Nanobody design against a Chloroflexota dinitrogenase iron-molybdenum cofactor biosynthesis domain-containing protein

Target sequence: MKIAFPTNNGTTINRHFGQATHFLIVELDDNRQEISRNLVPKMHHGSHNSHNGNGHHGPHQAMFAPLQGCQIVIAGGMGSPAAQAIEQMGLTLLLTRASNINQALQAWQNNTLTNEPALVHAPGHHRH

Starting nanobody, numbered sequentially along the chain: EVQLVESGGGLVQAGGSLRLSCVASGILSDLSVLAWYRQPPGNERDWVATILRETKLYADSVKGRFTVSRDNAKNTLYLQMNSLEPEDTATYYCWDSYRRIWGQGTLVTVSS

Folding the sequences together gives this model.
């Protein structure tokens, strides 16, 4: 199974999902033990796609294409359109106040990660 | 168990170069995201650079001037710092995400 973490530095969860530059994708075996991890660039924010993005949020799958093959997204906060897009892809979304990626992963492995749905916010204005 | 020890800090004039080393007392896992952070005097610890296998990420303030690398045979993480500016003055820490450990830091002072 694969878990994705939005990040800018590969070590901490970015609190502003839309501003994250990468996903850290962790692959786990059937015993929830880590097999591998990769840093994958998040999609280009369309600045050079010459309007192929057609004006609505573009294809949500294109913005979240690196999440294909993942089962879980563990994030620190996001706008409701992003949360809806992730769930429409069939992924489980978990929201956490934990900042350290490995701390959040360990909590998930131990079934102690608390999901906090209130971390879904209106887009574009980041609260701390 | 495993400890990280930074070295190579010191006093350098603006425009100069410095190479920091972070030596682990055990094997650095290929699963580890290794990072450099820095703490300017009186300020919070800021992210500088990250390496995972061949992938390298840099804070905007150091792009083009700093290069992160690792030598797996020596269990060592490096930070090559070129074109140093007084704003780069800080204590530099390495971070091993797999073991969740910090080094004790090495001080870099850039004089104008």
């Amino acid at each position: 199974m694969k878990i994705a973490f939005p990040t800018n530095n590969g070590t901490t969860i970015n609190r502003h999902f839309g501003q994250a530059t990468h996903f850290l994708i962790v692959e786990l075996d059937d015993n929830r033990q880590e097999i591998s991890r990769n840093l994958v660039p998040k999609m280009h924010h369309g600045s050079h796609n010459s309007h192929n993005g057609n004006g609505h949020h573009g294809p949500h799958q294109a913005m979240f294409a690196p999440l294909q093959g993942c089962q879980i997204v563990i994030a620190g906060g996001m706008g409701s359109p992003a949360a809806q897009a992730i769930e429409q892809m069939g992924l489980t979304l978990l929201l956490t106040r934990a900042s350290n990626i490995n701390q959040a992963l360990q909590a998930w492995q131990n079934n102690t990660l608390t999901n906090e749905p209130a971390l879904v916010h209106a887009p574009g204005h980041h609260r701390h | 168990e495993v400890q990280l020890v930074e070295s190579g800090g010191g006093l350098v004039q603006a425009g100069g170069s410095l190479r920091l080393s972070c030596v682990a007392s055990g094997i650095l896992s290929d699963l580890s995201v290794l990072a450099w952070y820095r703490q300017p005097p009186g300020n919070e610890r800021d992210w500088v650079a990250t390496i995972l296998r061949e992938t390298k990420l840099y804070a905007d303030s150091v792009k083009g001037r700093f290069t992160v690398s690792r030598d797996n045979a020596k269990n060592t993480l490096y930070l090559q710092m070129n074109s140093l500016e007084p704003e780069d003055t800080a204590t530099y820490y390495c971070w091993d995400s797999y073991r969740r450990i910090w080094g004790q830091g090495t001080l870099v002072t850039v004089s104008s």

All structures and binding changes here come from computer prediction, and none has been measured.

1. Ala35Asp/Leu52Arg weakens predicted binding, and the starting design remains the parent. In the parent, CDR2's Leu52 lies against target strand residues Arg37, Asn38 and Leu39, while CDR1's Ala35 only grazes target Thr11. The variant cannot be placed reliably, so its contacts are unknown. Either new charge could be costly, since one comes near Arg37 and the other may be partly buried.

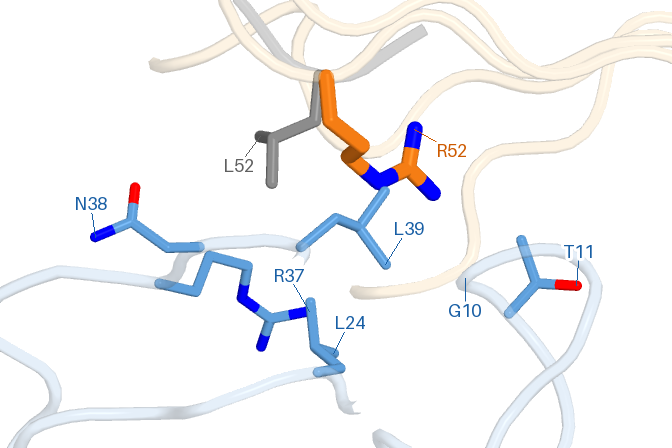
Leu52Arg overlaid on the parent's pose near target Arg37, Asn38 and Leu39, with the old side chain gray, the new one orange and target residues blue. Only one of the repeated predictions is pictured each time, with dashes for its possible hydrogen bonds; only those that persist from model to model count as bonds in the text.

2. With Leu31Phe/Thr55Ala, predicted affinity falls and the parent stays. Leu31 in CDR1 rests on target Glu34 and Ser36 and hydrogen-bonds through its backbone to Arg37; Thr55 in CDR2 touches target Leu39. No dependable pose emerges. The phenyl ring may be awkward to fit, or alanine too short to cover Leu39.

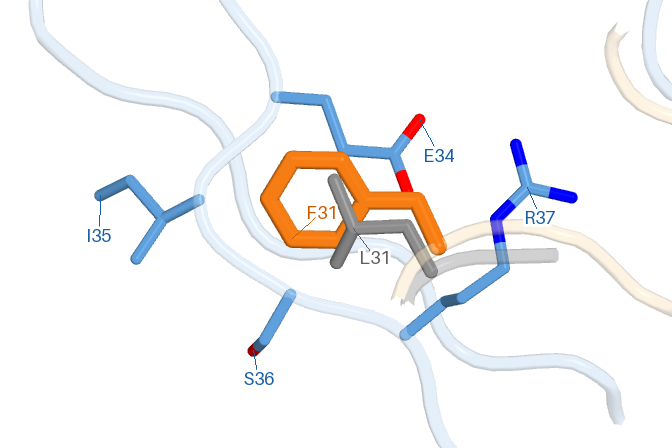
Leu31Phe beside target Glu34, Ile35, Ser36 and Arg37.

3. Leu52Asn/Ser97Gly/Arg100Met gives weaker predicted binding and is discarded. In the parent's CDR3, the Ser97 backbone hydrogen-bonds to target Asn102, and Arg100 leans on Asn102 and Gln103 in a helix. The variant's placement is uncertain. It makes position 52 polar, probably loosens CDR3 and removes a charge, and these effects cannot be separated.

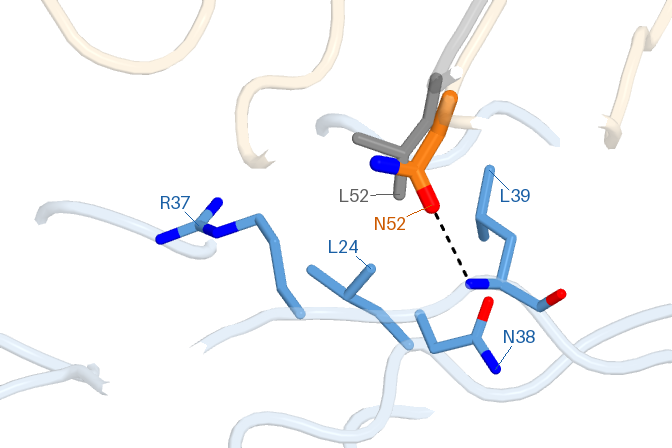
Leu52Asn with target Leu24, Arg37, Asn38 and Leu39.

4. Predicted affinity falls with Leu52His/Ser97Tyr, so neither mutation is kept. Rings replace both the leucine on the target strand and the small serine beside target Asn102. With no trustworthy pose to inspect, crowding at either site is only a possible explanation.

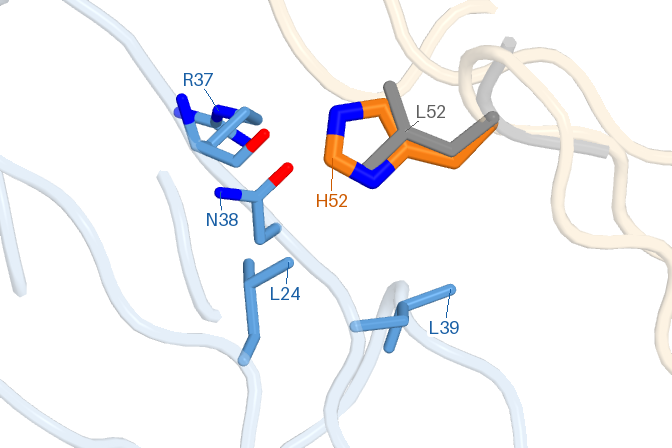
Leu52His superimposed on the parent's pose near target Leu24, Arg37, Asn38 and Leu39.

5. Ala35Tyr/Arg53Ser lowers predicted affinity, leaving the parent in place. Arg53 in CDR2 hydrogen-bonds to target Asn38 and the backbone of Arg37, a reach that serine is unlikely to match. Tyrosine also needs far more room than the alanine near target Thr11. The modelled complex is too uncertain to show which matters.

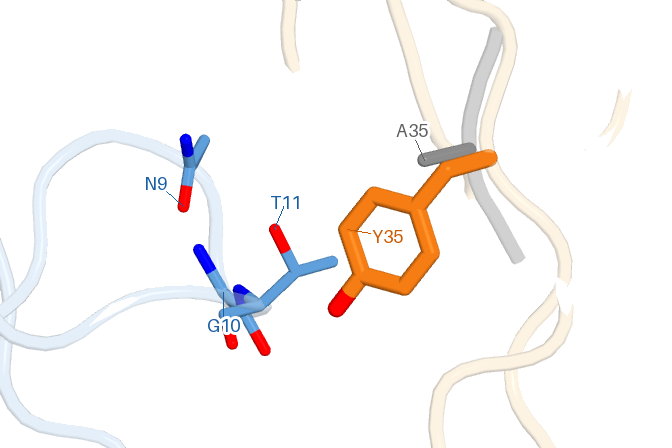
Ala35Tyr laid onto the parent's pose beside target Asn9, Gly10 and Thr11.

6. For Leu31Val/Leu57Asn, predicted binding is weaker and the pair is dropped. Leu57 in CDR2 sits against target Asn9, His22 and Leu39, linking a loop to the strands. Asparagine offers less nonpolar surface there, and valine shortens the side chain facing target Glu34 and Ser36. Both are plausible costs, though the variant has no reliable pose.

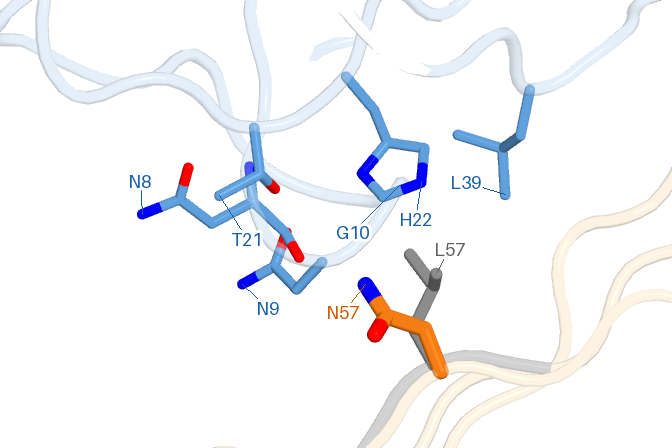
Leu57Asn overlaid on the parent's pose among target Asn9, His22 and Leu39.

7. Leu31Asn/Leu52Tyr reduces predicted affinity and is set aside. Both leucines lie along the target's Glu34 to Leu39 stretch, and the model finds no convincing placement without them. Every variant so far that replaces Leu52 has fared poorly, which casts suspicion on the tyrosine without proving it responsible.

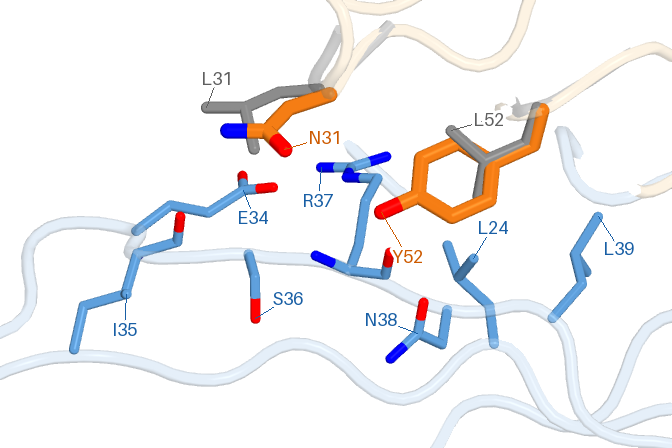
Leu52Tyr and Leu31Asn along target residues Glu34 to Leu39.

8. With Leu31Arg/Tyr98His, predicted affinity rises, and this variant becomes the parent. Arg31 hydrogen-bonds to the backbones of target Glu34 and Ile35 and lies against Ile35 and Ser36, replacing leucine's packing and its backbone bond to Arg37. In CDR3, His98 only brushes target Asn102, as tyrosine did. The contacts suggest that a donor at position 31 suits the exposed target backbone, although the two mutations are not tested separately.

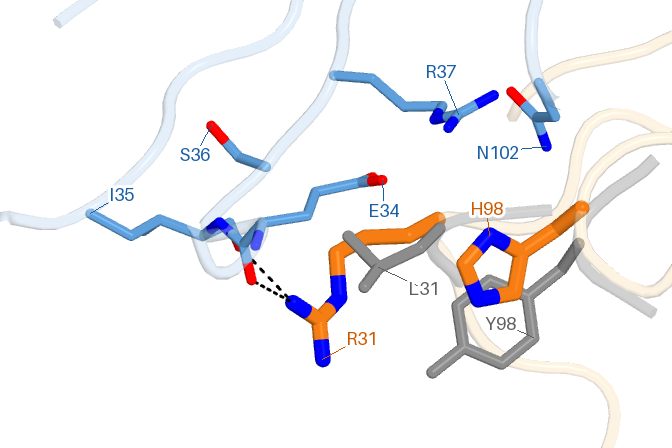
Leu31Arg and Tyr98His with target Glu34 to Arg37 and Asn102.

9. Arg31Asn/Ser97Asn strengthens predicted binding, and both carry forward. Asn31 keeps only the hydrogen bond to the target's Ile35 backbone. Asn97 retains the backbone bond to target Asn102, while adding contact with Thr11 and a hydrogen bond to Asn100. Its amide seems well sized to connect those two target loops, making it the likelier source of the gain. Asn31 is evidently acceptable here, which adds to the suspicion of Tyr52 in round 7.

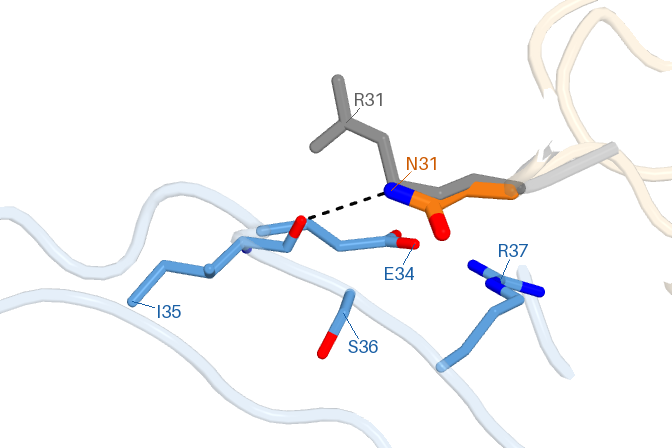
Arg31Asn next to target Glu34, Ile35, Ser36 and Arg37.

10. Predicted affinity rises with Ser32Ala/Thr50Ser, giving a new parent. Position 32 in CDR1 has no persistent target contact before or after. In CDR2, Ser50 preserves threonine's hydrogen bond to the target's Asn9 backbone but loses its packing against that residue. These contacts do not explain the improvement.

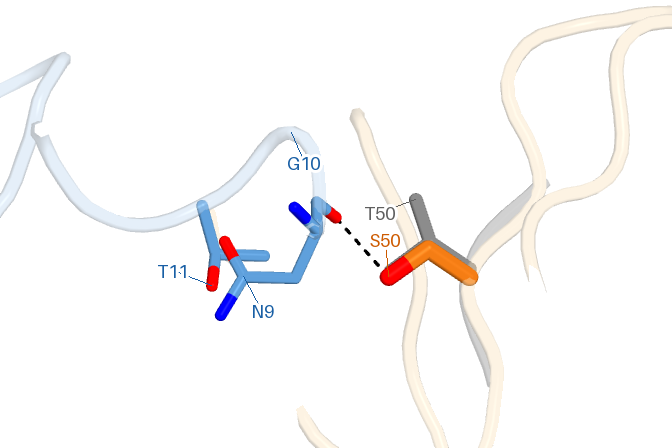
Thr50Ser beside target Asn9, Gly10 and Thr11.

11. Arg53Gly/Lys56Thr/Asn97Ser makes predicted binding much weaker, and the round 10 parent stands. Gly53 loses the hydrogen bonds to target Arg37 and Asn38. Ser97 gives up Thr11 and Asn100, holding only its backbone bond to target Asn102. Position 56 in CDR2 stays clear of the target with either residue. Losing polar anchors in both CDR2 and CDR3 probably accounts for the drop.

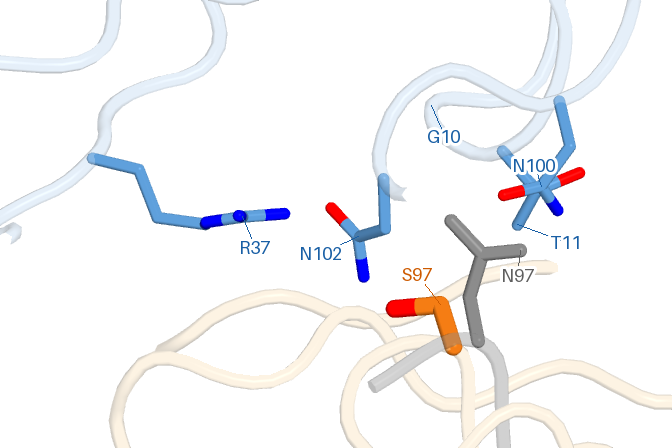
Asn97Ser with target Thr11, Arg37, Asn100 and Asn102.

12. Ser50Thr/Lys56Thr/His98Asn yields stronger predicted binding and becomes the parent. Thr50 regains its packing on target Asn9, while Thr56 again makes no lasting contact. Where histidine scarcely reached the target, Asn98 hydrogen-bonds to Arg37 and, through its backbone, to Asn102. Meanwhile, binder Asn97 loses its own backbone bond to Asn102, and binder Val33 leaves target Gly10. The new link between strand and helix may outweigh those losses, but no mutation can be credited alone.

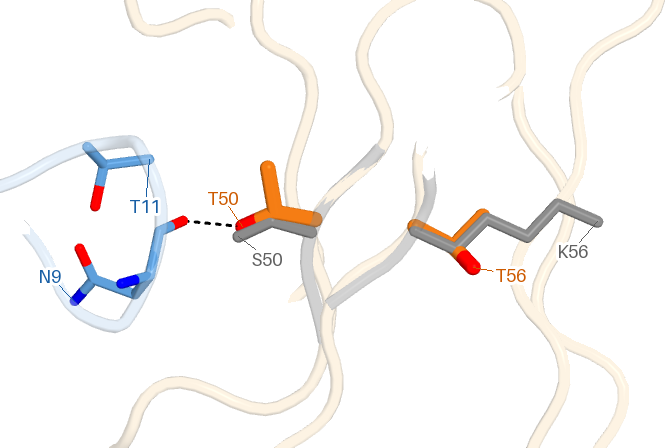
Ser50Thr and Lys56Thr with target Asn9 and Thr11.

13. With Leu52Ile/Leu57Gly, predicted affinity falls sharply and the parent is retained. The nanobody adopts a different pose, in which Ile52 touches target Asn9 instead of Arg37, Asn38 and Leu39. Gly57 only skims target Asn38 and Leu39, lacking leucine's broad contact with Asn9, His22 and Leu39. The shift suggests that the two leucines together help seat CDR2.

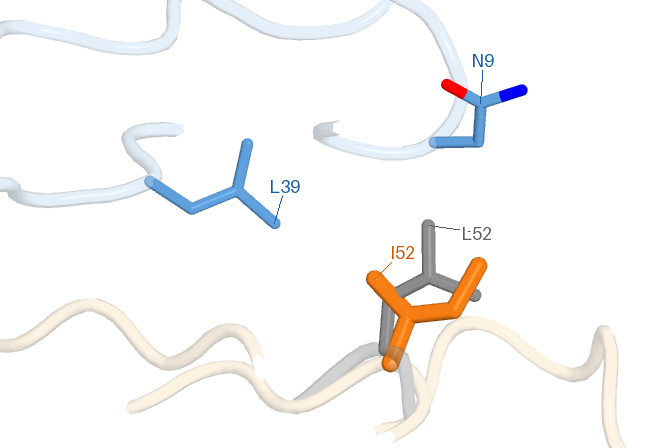
Leu52Ile near target Asn9 and Leu39, with the parent laid onto the new pose.

14. Predicted binding is far weaker for Leu57Asp/Asn98Thr, which is rejected. No credible pose results. Aspartate would put a charge against target Leu39, where Leu57 provides nonpolar cover, and the shorter threonine may be unable to reproduce Asn98's hydrogen bond to target Arg37.

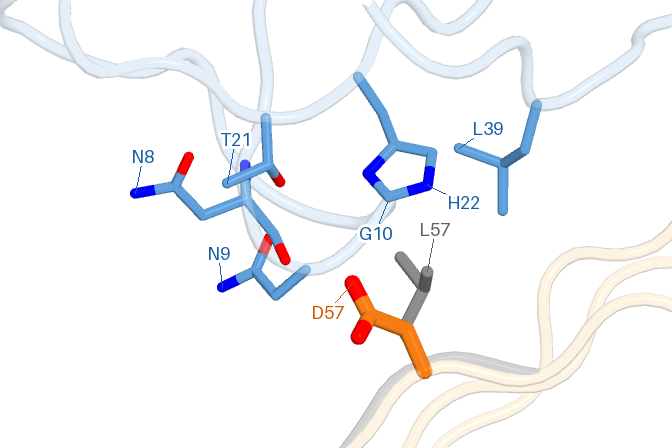
Leu57Asp superimposed on the parent's pose near target Asn9, His22 and Leu39.

15. Asn31Glu/Leu52Ile causes a large fall in predicted affinity, so the parent is unchanged. In that parent, Asn31 now rests against target Arg37. Glutamate could pair with the arginine, but it might also be repelled by nearby target Glu34. Isoleucine is as hydrophobic as leucine but branches closer to the backbone, so shape may matter at position 52. The variant's pose is too doubtful to settle either point.

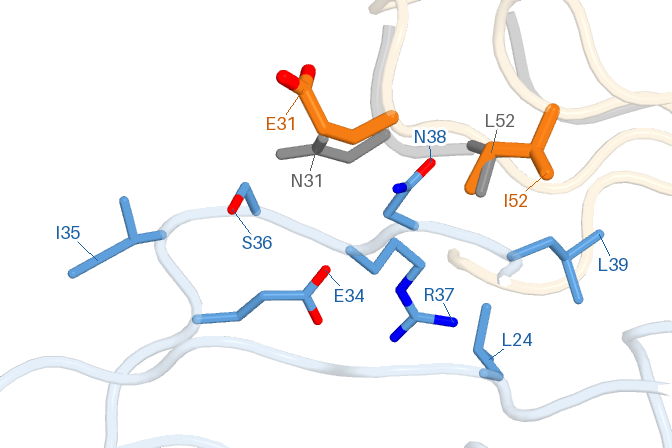
Leu52Ile and Asn31Glu along target residues Glu34 to Leu39.

16. With Asn31Arg/Asn98Gly/Arg100Pro, predicted affinity drops steeply and the variant is not kept. Arg31 trades contact with target Arg37 for packing on Glu34 and Ser36 and a salt bridge to Glu34. Gly98 loses the bonds to target Arg37 and Asn102, and Pro100 abandons arginine's contacts with target Asn100 and Gln103. Binder Val33 returns to target Gly10, and binder Asn97 picks up a backbone bond to Asn100 and a bond to Asn102, but these gains do not compensate. Since Arg31 was part of an improvement in round 8, the CDR3 mutations are the likelier cause.

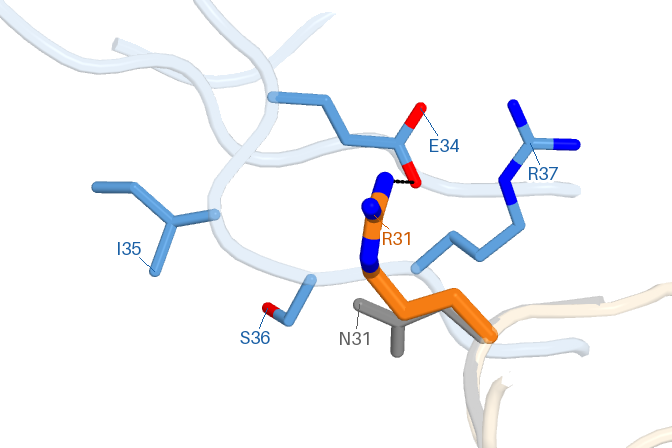
Asn31Arg beside target Glu34, Ile35, Ser36 and Arg37.

The best design overall comes from round 12 and differs from the start by Leu31Asn/Ser32Ala/Lys56Thr/Ser97Asn/Tyr98Asn. Its predicted binding is much stronger than the starting design's, and its interface is modelled with confidence.

Final sequence: EVQLVESGGGLVQAGGSLRLSCVASGILSDNAVLAWYRQPPGNERDWVATILRETTLYADSVKGRFTVSRDNAKNTLYLQMNSLEPEDTATYYCWDNNRRIWGQGTLVTVSS

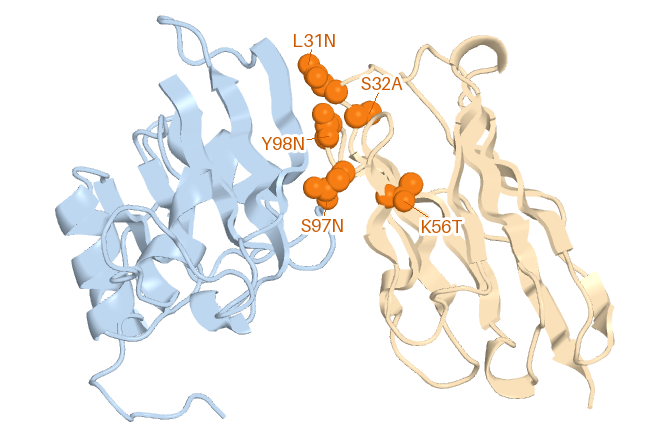
The whole final complex, with the target pale blue, the nanobody pale orange and side chains that differ from the start as orange spheres.

The predictions favor a binder that covers the target's Arg37 to Leu39 strand with leucines and surrounds them with hydrogen bonds, though every round combines mutations and so single-position preferences are inferred. In CDR2, Leu52 and Leu57 supply that cover, Thr55 adds contact with target Leu39, and Arg53 reaches target Arg37 and Asn38. The target's Asn9 to Thr11 loop is held by a hydroxyl at binder position 50, either serine or threonine, together with framework Trp47 on Asn9 and Tyr37 bonded to Thr11.

In CDR3, the predictions favor asparagine at 97 for target Thr11 and Asn100, asparagine at 98 for target Arg37 and Asn102, and arginine at 100 against target Asn100 and Gln103. Binder position 31 accommodates the donors asparagine and arginine, while 32 and 56 make no steady contact. The changes to avoid are replacing Leu52, even with isoleucine, making position 57 polar or tiny, shortening Arg53, putting bulk or charge at binder position 35, and stripping CDR3 of its polar side chains.